# Nanobody recognition of a Burkholderiales heme oxygenase

Target heme oxygenase: MTLDVLTALRAATAQRHAELDTRTPLAAPEPDLRAYRNHLQLLEAWLAPIHAWLLAAPLPHLQRRDYLSLIQSDLAHPALQGVAAAPALADAEPWPQQESEAYRWGVAYVIEGSQLGGAVLYKHLRERLAPHPLEYLRGGGNPGPRWQQFLTALRGAVVTAPQIEDACRGARQAFDSLIALLNSSSEETAGRP

Starting nanobody, numbered sequentially: QVQLQESGGGLVQAGDSLRLSCTTSGSTSNINNIGWFRQAPGEEREFGASIIKSGRRFYADSVKGRFTISRDNAKNTVYLQMNSLKAEDTAVYYCAAAKYAFTEAADRFDYWGQGTQVTVSS

All structures and binding outcomes here are computed predictions, not laboratory measurements.

1. Changing isoleucine 52 to phenylalanine and arginine 56 to isoleucine, both in CDR2, appears to impair predicted binding relative to the starting design. Originally, Ile52 grazes target Ala27, while Arg56 lies against the target loop at Ala28, Pro29 and Pro31. The variant cannot be placed reliably, so whether the added ring or the shorter, branched chain is responsible remains open.

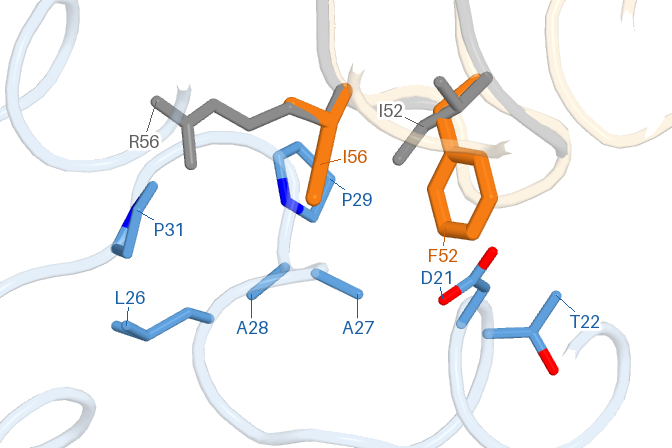
Isoleucine 52 to phenylalanine and arginine 56 to isoleucine, overlaid on the earlier pose near target Ala27 to Pro31, with old side chains gray, new ones orange and target residues blue. The close-ups each come from a single predicted structure, whose polar contacts are dashed; a bond that most other predictions lack is treated as absent in the text.

2. For asparagine 32 to glutamine in CDR1 and serine 54 to threonine in CDR2, the takeaway is that predicted binding improves greatly. Gln32 keeps the contact with target Ala18. Thr54 preserves serine's packing and hydrogen bond to the backbone of target Ala27, and also reaches target Thr22. Its extra methyl group may fill space there, although neither edit is tested alone. Both are carried forward.

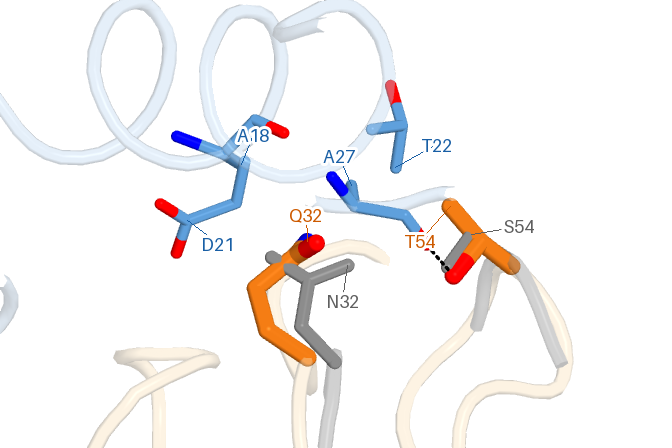
Asparagine 32 to glutamine and serine 54 to threonine, beside target Ala18, Thr22 and Ala27.

3. According to the structural model, phenylalanine 58 to isoleucine in CDR2 with glutamate 104 to leucine in CDR3 sharply decreases binding. Both original residues rest on target Val120 and His124, and Glu104 also forms a salt bridge with target Lys123 and a hydrogen bond to His124. Leucine can supply neither bond, and isoleucine lacks the flat ring. Either loss could explain why no dependable pose emerges.

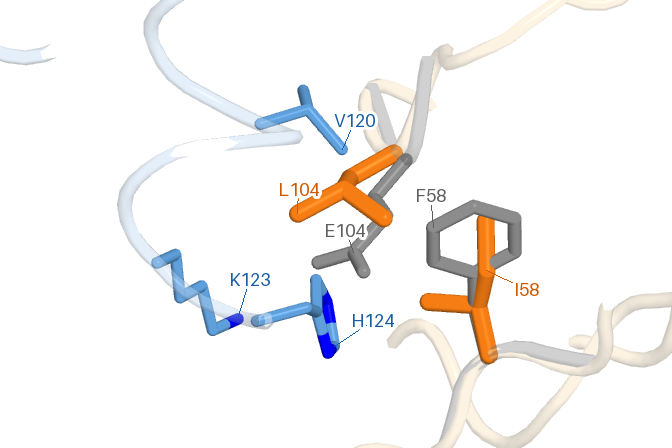
Phenylalanine 58 to isoleucine and glutamate 104 to leucine, overlaid on the earlier pose near target Val120, Lys123 and His124.

4. The arginine 56 to proline variant, set against the best design so far, is predicted to bind about equally well. Proline keeps target Ala28 and Pro29 but trades Pro31 for Ala27, while binder Lys53 loses contact with target Thr22. This largely nonpolar loop seems not to need a positive partner. The edit is not kept.

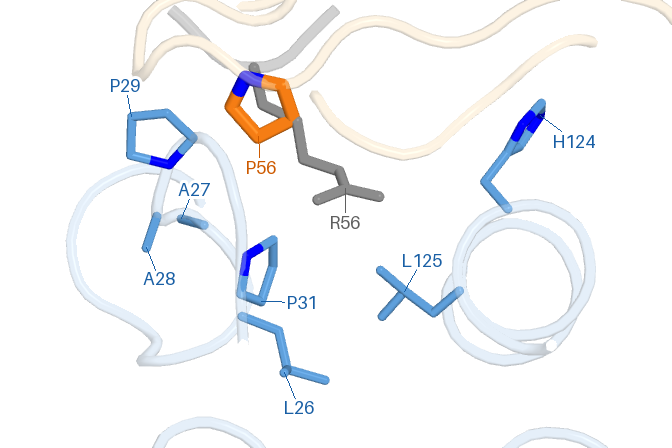
Arginine 56 to proline, beside target Ala27, Ala28, Pro29 and Pro31.

5. The variant with glutamate 104 to aspartate and arginine 108 to lysine, both in CDR3, probably binds much more strongly, by the model's estimate. Asp104 retains the bonds to target Lys123 and His124 with less packing, and binder Phe58 leaves target Val120. Arg108 only brushes target Leu116, and Lys108 finds no stable partner. The contacts do not explain the gain, though a shorter acid may form the same bonds at less cost in flexibility. Both edits are carried forward.

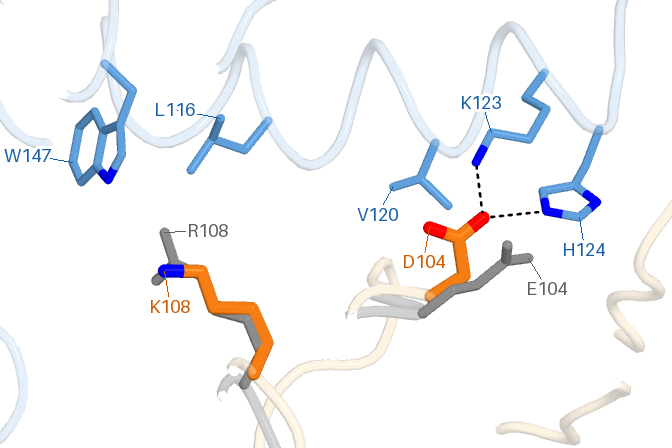
Glutamate 104 to aspartate and arginine 108 to lysine, near target Leu116, Val120, Lys123 and His124.

6. The variant with threonine 54 to serine and glycine 55 to proline shows far poorer predicted binding. Thr54 normally engages target Thr22 and Ala27, with Gly55 just skimming target Pro29, but the variant has no trustworthy pose. Serine gives up a methyl group, and proline may forbid a CDR2 backbone shape that glycine allows.

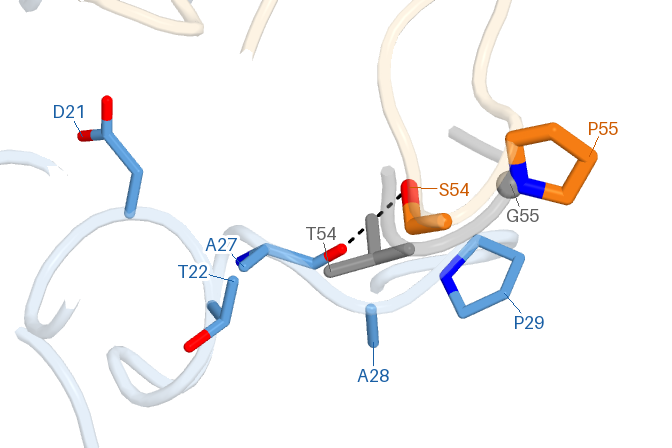
Threonine 54 to serine and glycine 55 to proline, near target Thr22, Ala27 and Pro29.

7. Changing lysine 99 to asparagine in CDR3 appears to have essentially no effect on predicted binding. Both residues make only glancing contact with target Asp21, which suggests that lysine's charge contributes little despite the nearby acid. Lys99 stays.

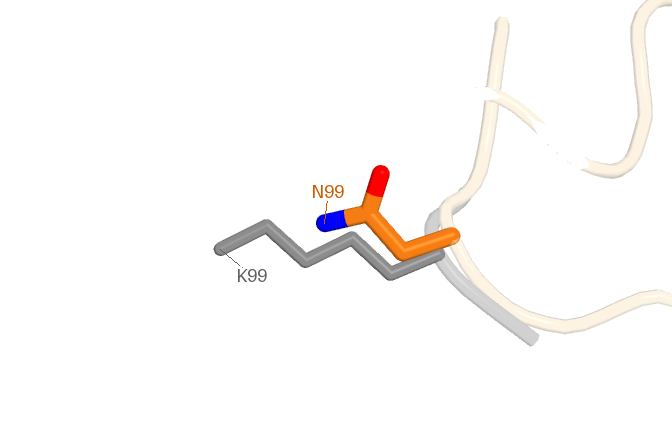
Lysine 99 to asparagine, with no target residue close enough to be drawn.

8. For phenylalanine 58 to glutamine and tyrosine 59 to leucine in CDR2, the prediction is that binding deteriorates severely. Both original residues meet target His124, Phe58 by packing and Tyr59 through a backbone hydrogen bond. The variant's placement is uncertain. Leucine could in principle keep a backbone bond, so the trouble may be lost ring packing or a shifted strand.

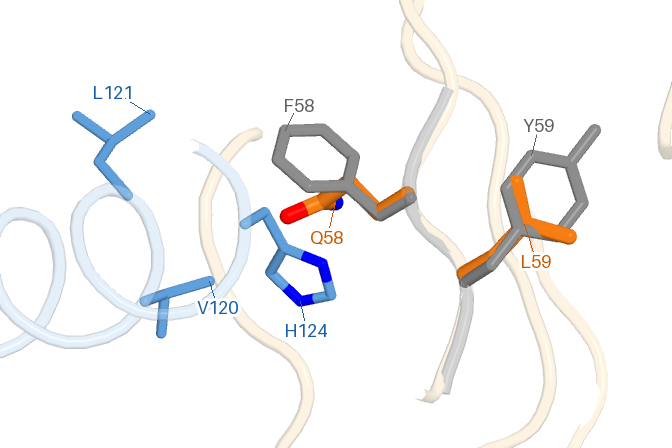
Phenylalanine 58 to glutamine and tyrosine 59 to leucine, overlaid on the earlier pose near target Val120, Leu121 and His124.

9. According to the model, alanine 101 to glutamine with phenylalanine 102 to valine in CDR3 greatly decreases binding. Ala101 sits against target Asp21 and hydrogen-bonds to it through its own backbone, while Phe102 nestles among target Thr24, Ala27, Gly117 and Leu121. No convincing pose remains. Glutamine may crowd the close approach to Asp21, and valine may be too short to span the ring's site.

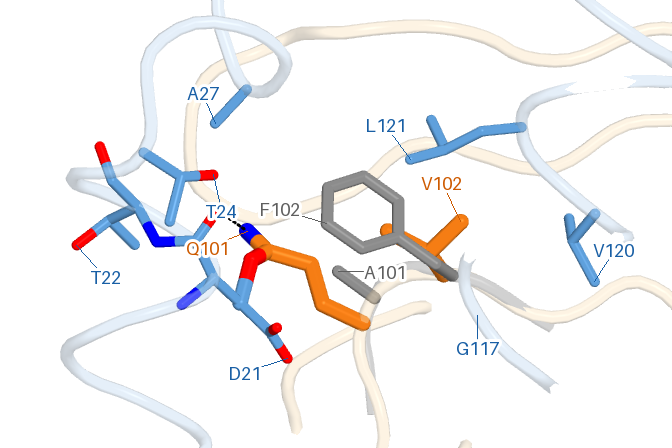
Alanine 101 to glutamine and phenylalanine 102 to valine, near target Asp21, Thr24, Ala27, Gly117 and Leu121.

10. The arginine 56 to methionine variant, compared with the best design so far, is a stronger predicted binder. Methionine keeps target Pro29 and Pro31, gives up Ala28 and gains Ala27 and Leu121. It also removes a positive charge near target Arg128. Since uncharged proline brought no gain in an earlier design, methionine's flexible, nonpolar reach toward Leu121 plausibly matters. The edit is carried forward.

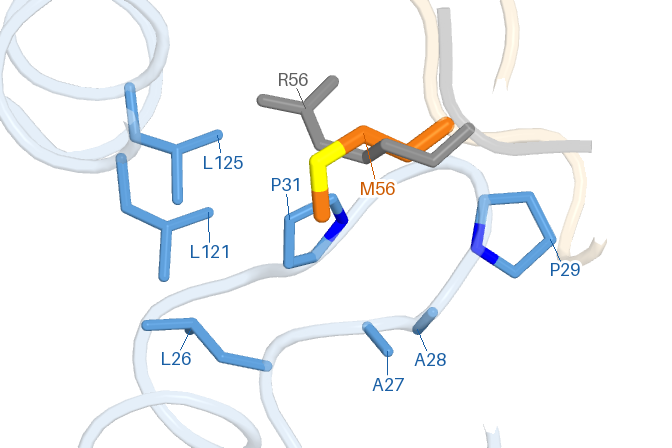
Arginine 56 to methionine, among target Ala27, Pro29, Pro31 and Leu121.

11. The variant with methionine 56 to phenylalanine and aspartate 104 to glutamate probably binds much less strongly, the model indicates. Phe56 keeps target Pro31 and Leu121 but leaves Ala27 and Pro29 for His124 and Leu125. Glu104 retains the acid's bonds and adds packing on target Val120, Lys123 and His124. Binder Phe58 regains Val120, but binder Tyr59 loses its hydrogen bond to His124. The larger side chains may displace the nanobody.

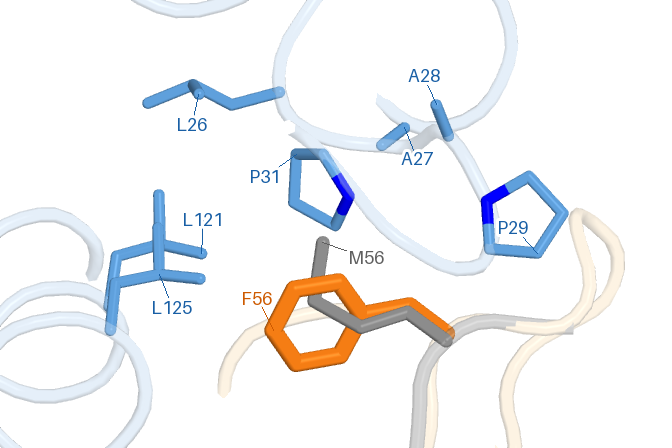
Methionine 56 to phenylalanine, near target Ala27, Pro29, Pro31, Leu121 and Leu125.

12. The variant with threonine 54 to serine and aspartate 104 to glutamate shows much poorer computed binding. Ser54 keeps its bond to target Ala27 but loses Thr22, and binder Met56 slips off Ala27. Glu104 still bonds to target Lys123 and His124. As in trial 11, however, Phe58 gains target Val120 while Tyr59 loses its hydrogen bond. The repetition hints that the longer acid shifts this region, though it does not isolate that edit.

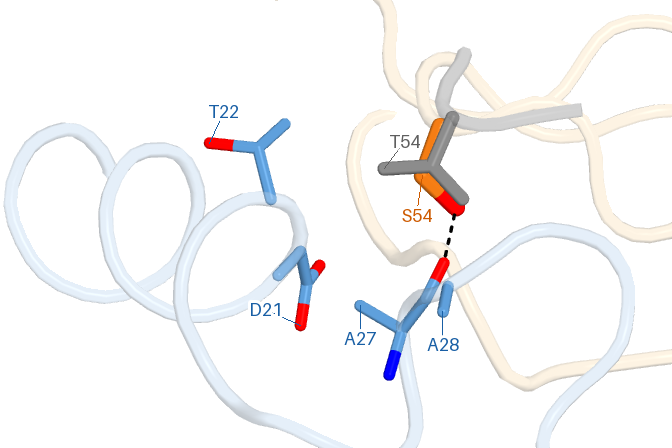
Threonine 54 to serine, beside target Thr22 and Ala27.

13. Changing glycine 55 to histidine and, in CDR3, tyrosine 100 to lysine appears to impair modelled binding. His55 packs more fully on target Pro29, but neighbouring Met56 exchanges target Ala27 and Pro31 for Leu125. Tyr100 rests on target His17, whereas lysine only grazes His17 and Asp21. Lost aromatic packing, a disturbed CDR2 or both may be responsible.

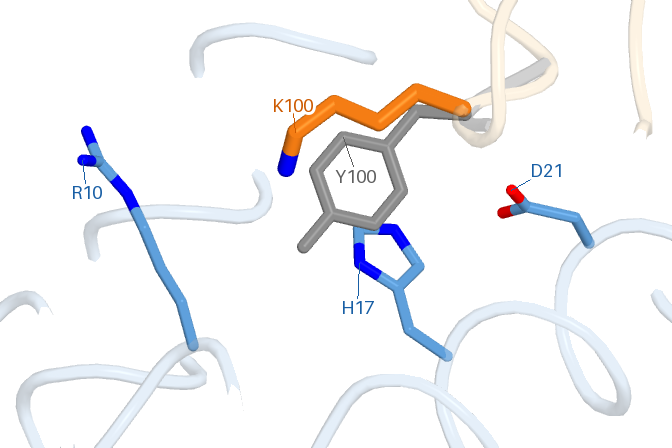
Tyrosine 100 to lysine, near target Arg10, His17 and Asp21.

14. For glycine 55 to arginine and phenylalanine 102 to leucine, the takeaway is that predicted binding deteriorates sharply. Arg55 leans on target Pro29, while binder Lys53 loses target Thr22. Leu102 keeps target Gly117 and Leu121 but no longer reaches Ala27. Nonpolar character alone may not replace the ring, although the loss of glycine could also account for the decline.

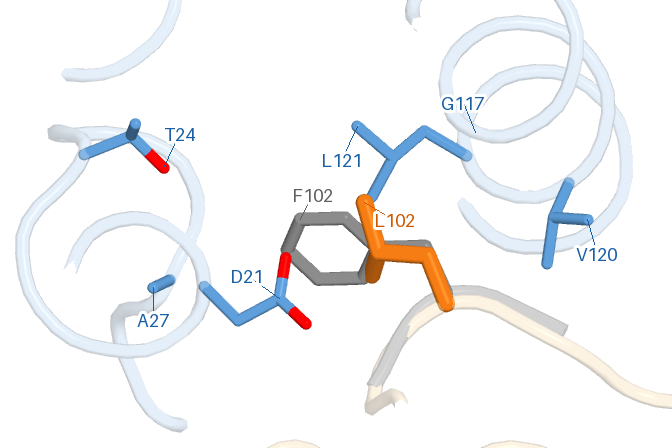
Phenylalanine 102 to leucine, among target Ala27, Gly117 and Leu121.

15. According to the structural model, alanine 101 to histidine with aspartate 104 to leucine strongly decreases binding. Histidine adds bulk where Ala101 fits against target Asp21, and leucine cannot reproduce the bonds from Asp104 to target Lys123 and His124. The variant has no reliable pose, so these explanations rest on the earlier contacts.

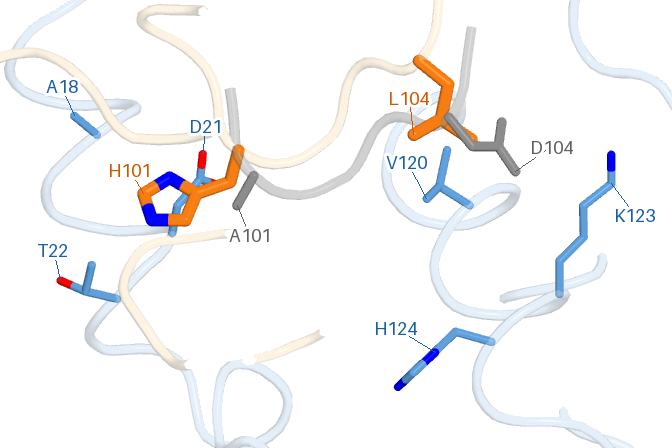
Alanine 101 to histidine and aspartate 104 to leucine, near target Asp21, Lys123 and His124.

The best design overall comes from trial 10 and carries Gln32, Thr54, Met56, Asp104 and Lys108. It has a confidently modelled interface and is predicted to bind far better than the starting nanobody.

Final sequence: QVQLQESGGGLVQAGDSLRLSCTTSGSTSNIQNIGWFRQAPGEEREFGASIIKTGMRFYADSVKGRFTISRDNAKNTVYLQMNSLKAEDTAVYYCAAAKYAFTDAADKFDYWGQGTQVTVSS

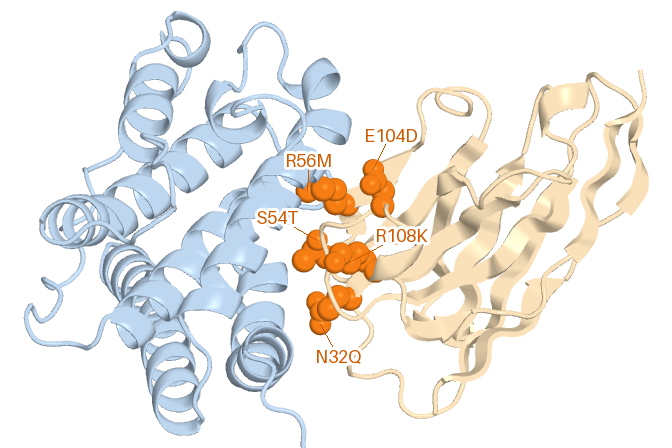
The final complex, with the target pale blue, the binder pale orange and side chains that differ from the start as orange spheres.

Against target His17 to Thr22, the predictions favor a binder with an aromatic residue at 100, a small one at 101 and threonine at 54, which also bonds to the Ala27 backbone. Between the target's proline-containing loop and its helix at Gly117 and Leu121, they favor flexible, nonpolar methionine at 56 and a phenylalanine ring at 102, with glycine retained at 55.

At target Lys123 and His124, they favor a short acid at binder position 104, supported by Phe58 packing and the Tyr59 backbone bond. Three unedited framework residues complete this side: Phe47 meets His124, while Asp61 and Lys64 form salt bridges with target Arg126 and Glu127. Binder Gln32 touches target Ala18 and Lys108 lies near the like-charged target Arg10, but their individual effects are unresolved.

The predictions discourage replacing Gly55, enlarging Ala101, removing the rings at 58, 100 or 102, and lengthening or neutralizing Asp104. Each warning comes from paired edits and is therefore less certain than the preference for Met56 over arginine.